# Reading a minibinder's interface with an NTF2 family protein

The target is a nuclear transport factor 2 family protein from Corallococcus.

Target sequence: MRAAAERTQAALAQLPAPKPEDVKSIDSLLKALYDVISGPAGTPRDWARFRSLFHPGATLVPLVHVKAATGLHARPITPDEYVAMGTEVSAAHSFFEKETARQTLGFGDLVQVMSTYETREAQDGPVVAKGVNSLQLFNDGQRWWVMHIVWLDEQTAGIKVPKDLTRK

Starting minibinder: MKLSKKEKKKNFKRLLKILKFIYERYKFNEETKKEFKEAVKEAKRAYKKGEFNVPKSLVDRRDFWVNAFELFGPTAFFRFIRSIVKR

Modelled complex:
């Protein structure tokens, strides 16, 4: 436990400082998250801003369906691994993701969100994909943090996002 | 960055192997199968016209492509492939 606490403190010291407005509320945090990953091909994303939203121990987890498996598999990655992949993809591909619905459950400064999303290849273009981001958020007394995000798209799930998750 | 005819052929074959690997590894619905077929069709068209310019540095990185598929999802992935092939 002591070594883990020291690693966390060191990682926090190296983290880019957030914009206060991005981390002030759950609503602003999610808006910042969707905004920072979105943009036209060839426009660098603000990856320092992205990193500032995630706790250094955070994980990002796509859910995938391997053909040989009876169910979903998880592929956990770090925020830095996401940045590496996102940097290369965004150089060649326009990507816009936005929230269309949200369901929130909280216990004080611990909050979970099911954030329904749509992706597009142009800001006002046709929807290319839909899915759900499952987020775990917490407030440390000074700001909101993303601690965990797991997501599943409709194509991988083999089903449409249900009506309960399309309500605003 | 001009690619010789030999380099274009080699890179084209490598891209098709990556796409086949992903197609065989994951479950796809019918919409995703269409996206896969279209990406293959566009890559073949570009190659036949001498317009296939995807560099070795991209096609040597199967793990990168697998990770991109897993992170961004099937439809976004195959549309990304089509973007790369189109220049």
């Amino acid at each position: 436990m002591r070594a883990a606490a020291e690693r966390t403190q060191a990682a926090l010291a190296q983290l880019p400082a957030p914009k206060p407005e991005d981390v002030k509320s759950i609503d602003s945090l999610l808006k910042a998250l969707y905004d920072v990953i979105s943009g036209p091909a060839g426009t660098p994303r603000d990856w320092a801003r992205f990193r500032s939203l995630f706790h250094p121990g955070a994980t990002l987890v796509p859910l995938v369906h391997v053909k040989a498996a009876t169910g979903l598999h998880a592929r956990p990655i770090t925020p830095d691994e996401y940045v590496a992949m996102g940097t290369e993809v965004s150089a060649a591909h326009s990507f816009f993701e936005k929230e269309t619905a949200r369901q929130t459950l909280g216990f004080g400064d611990l909050v979970q969100v099911m954030s329904t999303y749509e992706t597009r290849e142009a800001q006002d273009g046709p929807v290319v994909a839909k899915g759900v981001n499952s987020l775990q958020l917490f407030n440390d007394g000074q700001r909101w943090w993303v601690m965990h995000i797991v997501w599943l798209d409709e194509q991988t799930a083999g089903i449409k996002v249900p009506k309960d998750l399309t309500r605003k | 960055m001009k690619l010789s005819k030999k380099e274009k052929k080699k890179n084209f074959k490598r891209l098709l192997k990556i796409l086949k690997f992903i197609y065989e590894r994951y479950k796809f619905n019918e919409e995703t199968k269409k996206e896969f077929k279209e990406a293959v069709k566009e890559a073949k068209r570009a190659y036949k016209k001498g317009e296939f310019n995807v560099p070795k540095s991209l096609v040597d990185r199967r793990d990168f492509w697998v990770n991109a598929f897993e992170l961004f999802g099937p439809t976004a992935f195959f549309r990304f492939i089509r973007s790369i092939v189109k220049r």

Every structure and every effect on binding described here is a computed prediction, not a measurement.

## The loop at Tyr26 and the C-terminal helix

In the starting design, our first incumbent, the binder's loop residue Tyr26 rests against the target's Val64 and Val66. Does Tyr26 to Leu weaken the predicted interaction?

Yes, it does, and the edit is dropped. Leucine keeps Val66 but loses Val64, which suggests that the broad ring is better at spanning both valines.

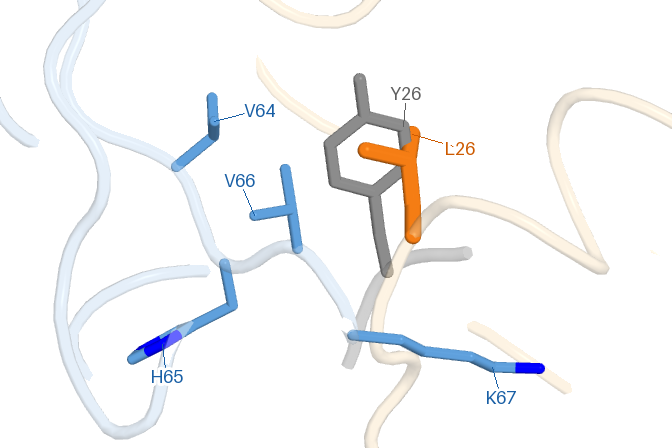
Tyr26 to Leu, with the old side chain gray, the new one orange, and target residues Val64, His65, Val66 and Lys67 blue. These views use one predicted model apiece and draw its polar contacts as dashes; the text goes by what most predictions agree on, which may be fewer bonds.

The binder's loop residue Gly73 grazes target Asp153, while Arg79 in helix 5 lies against target Val128 and forms a salt bridge with Glu121. Up, down or flat: where do Gly73 to Gln and Arg79 to Glu take predicted binding?

Flat, so the incumbent stays. Gln73 hydrogen-bonds to target Tyr117 and contacts Ala129 and Asp153, but Glu79 puts a negative charge beside Glu121. A gain and a loss may be cancelling.

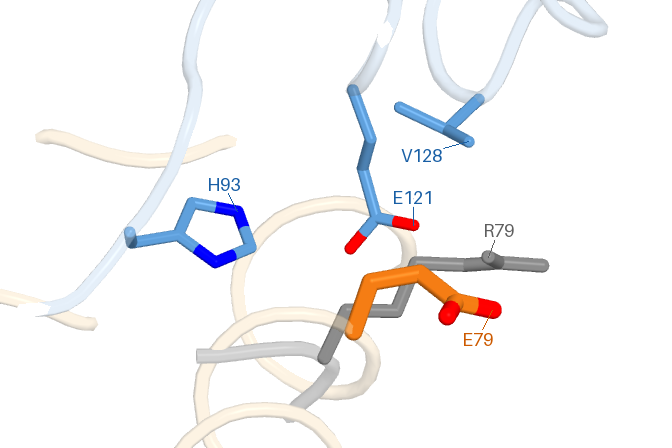
Arg79 to Glu, with target His93, Glu121 and Val128.

Lys86, at the end of binder helix 5, has no lasting contact with the target. Is predicted binding lost with Lys86 to Arg?

No, it is preserved, and the edit is set aside. Arginine finds no steady partner either, which probably explains the indifference.

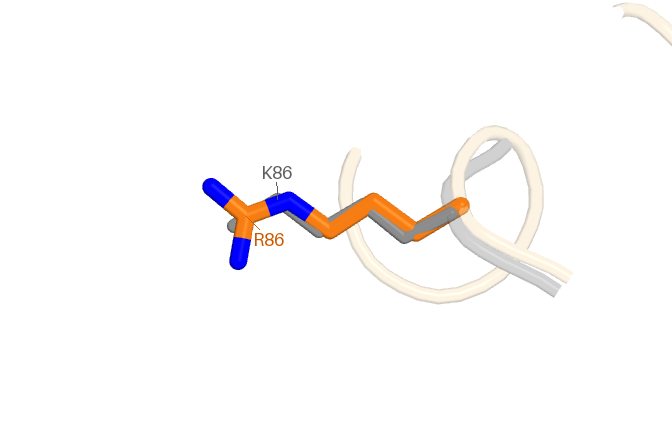
Lys86 to Arg, with no target residue near enough to draw.

## Helix 4 and its flanking loop

Phe64 in binder helix 4 sits on the target's Met85, Glu88 and Val89, and Tyr26 covers the two target valines we met earlier. Would Tyr26 to Gln with Phe64 to Tyr hurt the binder's modelled grip?

Yes, it would, and neither edit is kept. Gln26 only skims the target loop, and Tyr64 loses Met85. Lost hydrophobic packing is the likely cost, though we cannot divide it between the edits.

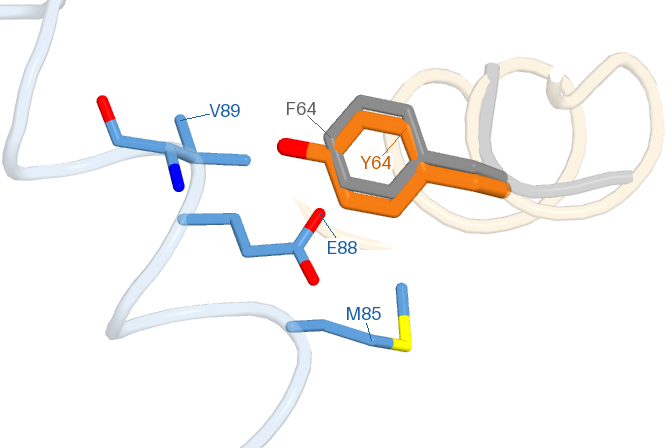
Phe64 to Tyr, beside target Met85, Glu88 and Val89.

Leu71, in the same binder helix, nestles among target Pro62, Ile77, Met85 and Trp151, and its backbone hydrogen-bonds to Trp151. Would Leu71 to Tyr be a gain or a loss for predicted binding?

A loss, so leucine stays. Tyrosine adds a hydrogen bond to target Tyr82 but gives up Pro62 and Ile77. This hydrophobic site seems poorly suited to a long ring with a polar tip.

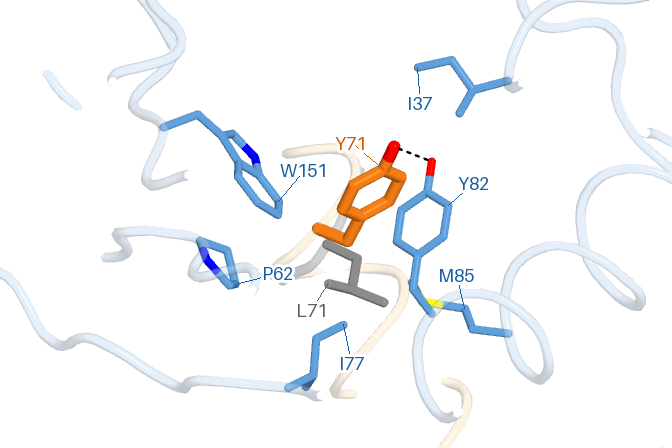
Leu71 to Tyr, among target Pro62, Ile77, Tyr82, Met85 and Trp151.

Glu24 in binder helix 1 brushes target Lys67, and the binder's loop residue Arg61 forms a salt bridge with target Glu88. Do Glu24 to Gln and Arg61 to Lys weaken the computed interaction?

No, it is essentially unaffected, and the incumbent stands. Gln24 remains peripheral, and lysine keeps the salt bridge, so either positive side chain appears to serve.

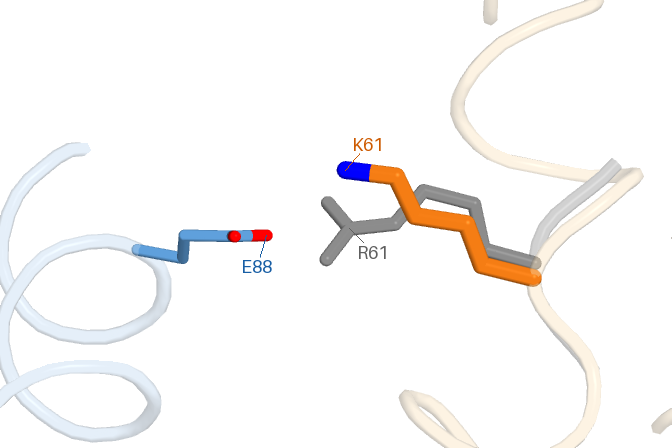
Arg61 to Lys, next to target Glu88.

## Helices 2, 4 and 5 along the target's surface

Glu31 in binder helix 2 has only glancing contact with target Gln155, and Phe72 in helix 4 leans on target Val89. Does predicted binding go up, go down or stay flat with Glu31 to Trp and Phe72 to Val?

Down, by a large margin, and both edits are dropped. The variant cannot be placed reliably on the target, so we have no new contacts to interpret and cannot tell from this trial which edit is responsible.

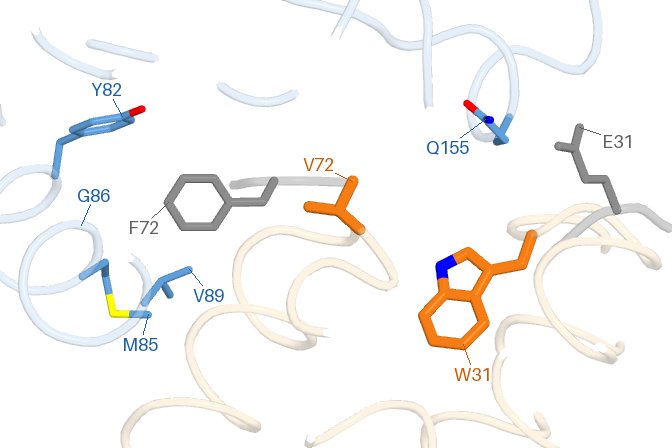
Glu31 to Trp and Phe72 to Val, laid onto the incumbent's pose, with target Tyr82, Met85, Val89 and Gln155.

The binder's Phe72 still touches target Val89, and its Arg79 still pairs with target Glu121. Is predicted binding lost with Phe72 to Ser and Arg79 to Val?

No, it is preserved, though the pair is not adopted. Ser72 just reaches target Ala129, and Val79 lies against Glu121 and Val128 without a salt bridge. A new backbone hydrogen bond between binder Ala76 and target Val128 may help compensate. Neither the ring nor the bridge looks indispensable.

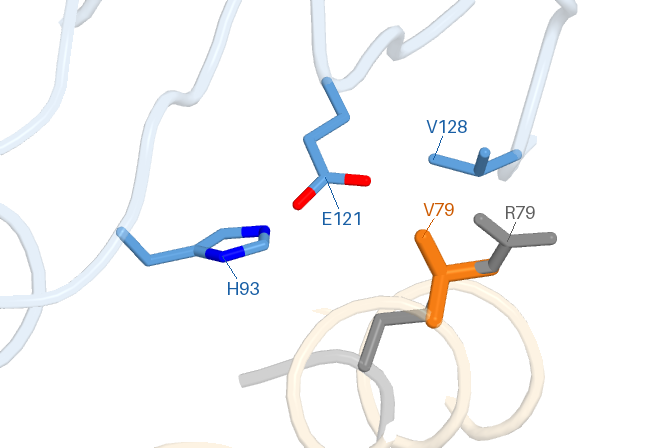
Arg79 to Val, with target His93, Glu121 and Val128.

Now take the binder's Glu31 alone, with its faint contact to target Gln155. Would Glu31 to Leu hurt the modelled grip?

Yes, severely, and the edit is discarded. Again no dependable bound arrangement emerges, so changing position 31 could account for the earlier collapse too. Both replacements are hydrophobic, suggesting a need for polarity or negative charge, although so light a contact does not explain so large an effect.

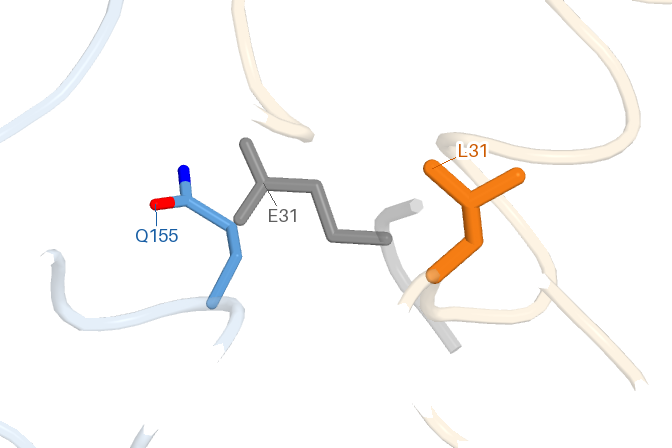
Glu31 to Leu, laid onto the incumbent's pose near target Gln155.

In binder helix 5, Thr75 touches target Val128 and hydrogen-bonds to Gln155, while Phe80 covers target Val89, Ala92 and His93. Would Thr75 to Trp with Phe80 to Val be a predicted gain or a loss?

Neither one, and the incumbent remains. Trp75 spreads over target Glu121 and Val128 and bonds to Gln155 through its backbone, while Val80 retains only His93. Added bulk at one site may offset its removal at the other.

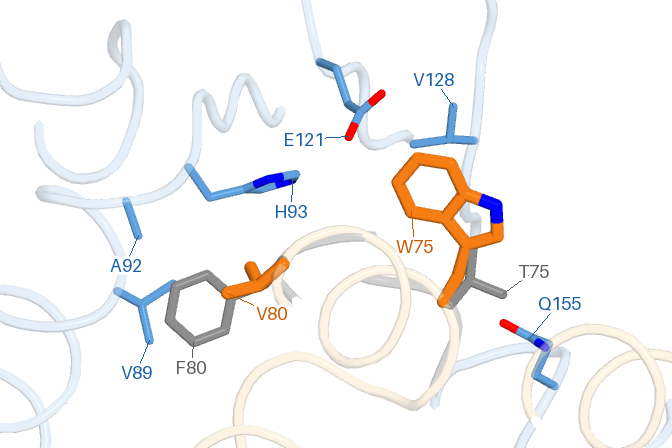
Thr75 to Trp and Phe80 to Val, with target Val89, Ala92, His93, Glu121, Val128 and Gln155.

Ala68 in binder helix 4 hardly reaches target Met85 and Val89, and Ser83 in helix 5 hydrogen-bonds to target His93. Do Ala68 to Met and Ser83 to Glu weaken the predicted interaction?

No, it is essentially unchanged, and neither edit carries forward. Methionine settles against Val89 and His93, and glutamate keeps the hydrogen bond. The contacts do not explain why the extra packing brings no benefit.

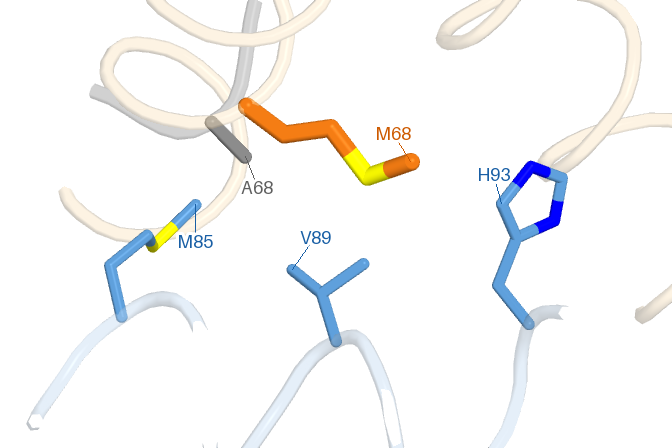
Ala68 to Met, beside target Met85, Val89 and His93.

## Around the target's Gln155

Thr32 in binder helix 2 makes marginal contact with target Gln155. Up, down or flat: how does Thr32 to Ala affect computed binding?

Down, so threonine stays. Alanine's contact is just as marginal, but elsewhere the binder's Tyr23 and Arg25 lose their backbone hydrogen bonds to target Lys67, and its Tyr26 slips off target Val64. Threonine may help position that neighboring stretch of the binder.

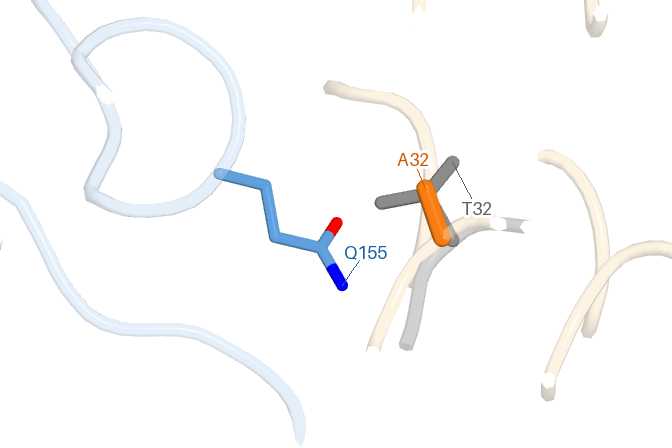
Thr32 to Ala, near target Gln155.

Asn29, in the binder loop leading into helix 2, also just brushes target Gln155. Is predicted binding lost with Asn29 to Thr?

No, there is a large gain, and this variant becomes the incumbent. Thr29 both hydrogen-bonds to Gln155 and presses against it, while binder Thr75 gives up its own bond to that residue. Threonine carries a hydroxyl and a methyl on one short branch, which plausibly supplies polar pairing and close packing together.

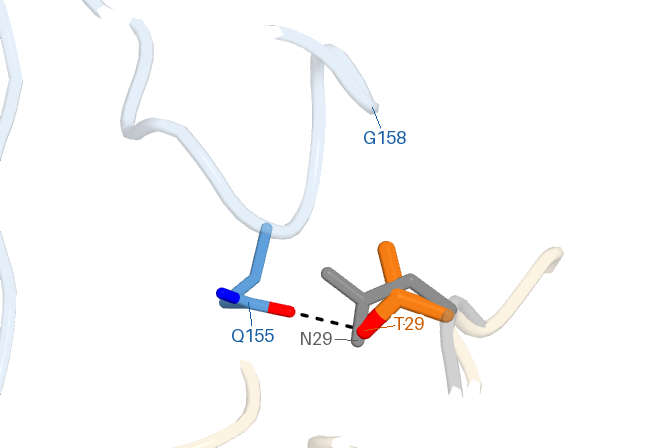
Asn29 to Thr, with target Gln155 and Gly158.

## The hydrophobic patch at the target's Met85

In this incumbent, binder Leu71 contacts target Tyr82, Met85 and Trp151, and binder Phe72 rests on target Val89. Would Leu71 to Val with Phe72 to Tyr hurt the modelled grip?

No, it would improve it, and both edits join Thr29 in the incumbent. Val71 keeps leucine's partners and the backbone bond to Trp151, while Tyr72 reaches target Met85 and Phe95 as well as Val89. The binder's Arg61 loses its salt bridge, and its Leu58 now lies against target Glu88. A smaller residue at 71 may let the adjacent ring seat more fully, but neither edit is tested alone.

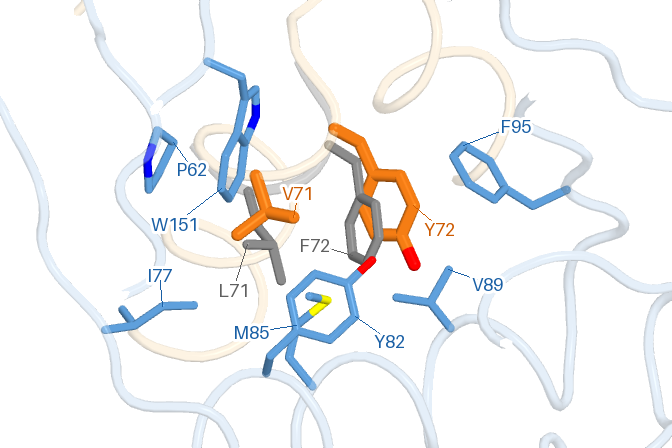
Leu71 to Val and Phe72 to Tyr, among target Tyr82, Met85, Val89, Phe95 and Trp151.

## The target's loops at His65 and His93

The binder's Tyr26 still spans target Val64 and Val66, and Ala76 in helix 5 lightly touches target His93 and Val128. Would Tyr26 to Arg with Ala76 to Lys be a gain or a loss for predicted binding?

A loss, and both are dropped. Lys76 gains a salt bridge with target Glu97 and contacts Phe95, Thr119 and Ala129. Arg26, however, leaves the valines and brings a positive charge near target Arg75. Position 26 is the likelier cause, given its earlier trials.

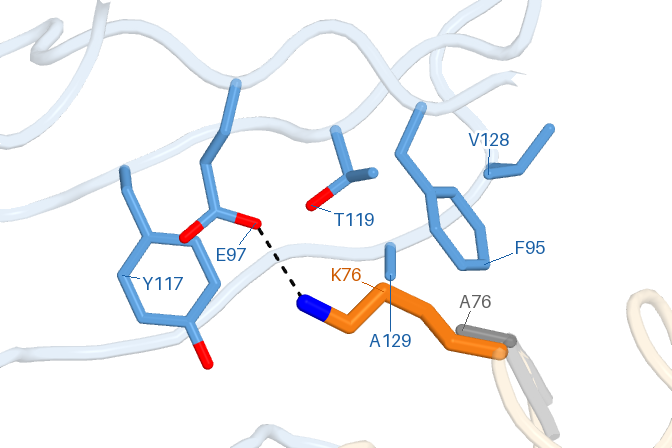
Ala76 to Lys, with target Phe95, Glu97, Thr119 and Ala129.

The binder's loop residue Lys27 lies against target His65, and their backbones share a hydrogen bond. Does Lys27 to Glu weaken the predicted interaction?

No, it is essentially unaffected, and lysine stays. Glu27 keeps both contacts, touches target Lys67 and bonds to the backbone of target Ala68, while binder Tyr23 loses its bond to Lys67. Charge reversal is probably tolerated because the main-chain pairing survives.

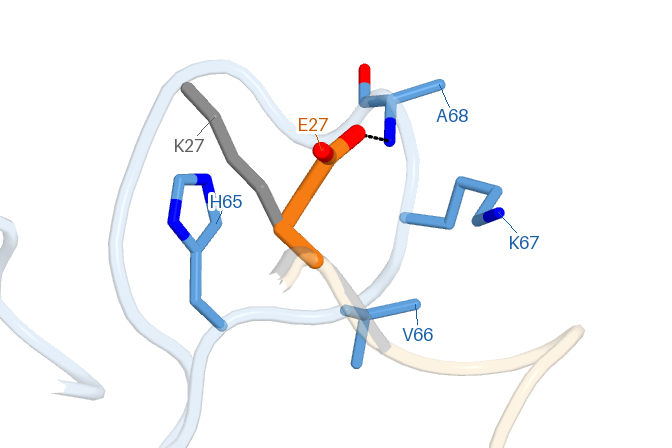
Lys27 to Glu, along target His65, Val66, Lys67 and Ala68.

Arg25 in binder helix 1 pairs backbone to backbone with target Lys67, and its charge sits near target Arg75. Is computed binding up, down or flat with Arg25 to Lys?

Flat, and the incumbent holds. Lysine preserves both the hydrogen bond and the closeness of like charges, so presumably little changes for the target.

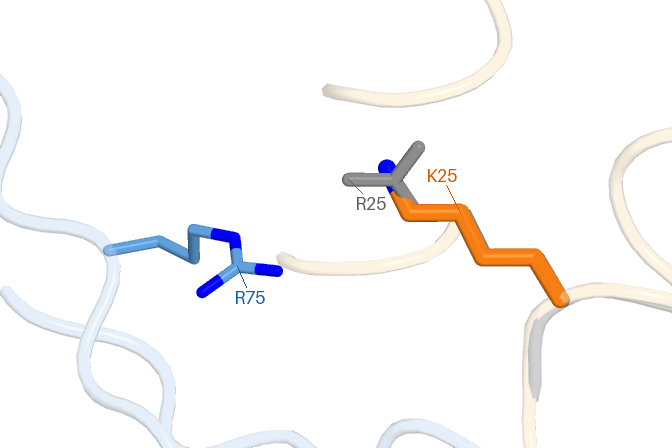
Arg25 to Lys, near target Arg75.

## What the target wants from a binder

The best design carries Asn29 to Thr, Leu71 to Val and Phe72 to Tyr. It is predicted to bind far better than the start, with a confidently modelled interface.

Final sequence: MKLSKKEKKKNFKRLLKILKFIYERYKFTEETKKEFKEAVKEAKRAYKKGEFNVPKSLVDRRDFWVNAFEVYGPTAFFRFIRSIVKR

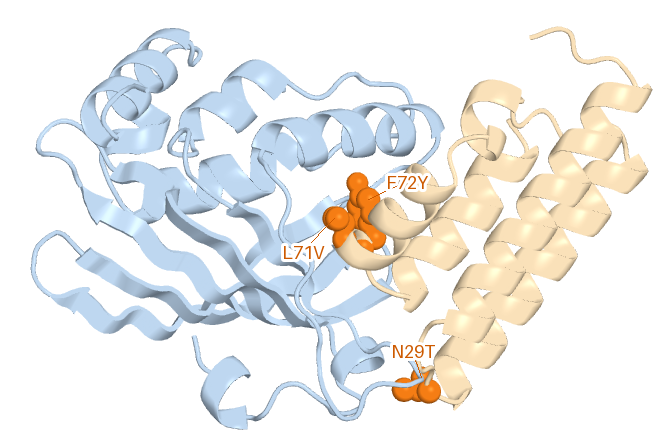
The final complex, with the target pale blue, the binder pale orange and the side chains that differ from the start as orange spheres.

Around target Gln155, the predictions favor polar side chains that also pack closely. The binder's Thr29 and Glu31 both hydrogen-bond to it in the final design, and Thr32 rests against it. Large hydrophobic residues at 31 and alanine at 32 are best avoided, even though both positions look peripheral at the start.

On the target's patch of Tyr82, Met85, Val89, Phe95 and Trp151, they favor a compact aliphatic residue at binder position 71 paired with tyrosine at 72, with Phe64 alongside. Tyrosine at 71 is disfavored.

Along the target loop from Val64 to Lys67, they favor backbone pairing from binder positions 25 and 27, with an aromatic ring at 26 across both valines. Every variant that replaces this tyrosine fares worse.

Binder helix 5 tolerates a range of side chains, and the salt bridges from binder positions 61 and 79 appear dispensable. Extra contacts alone do not ensure better predicted binding, so the priorities are the polar cluster at target Gln155, the fit over target Met85 and the ring at binder position 26.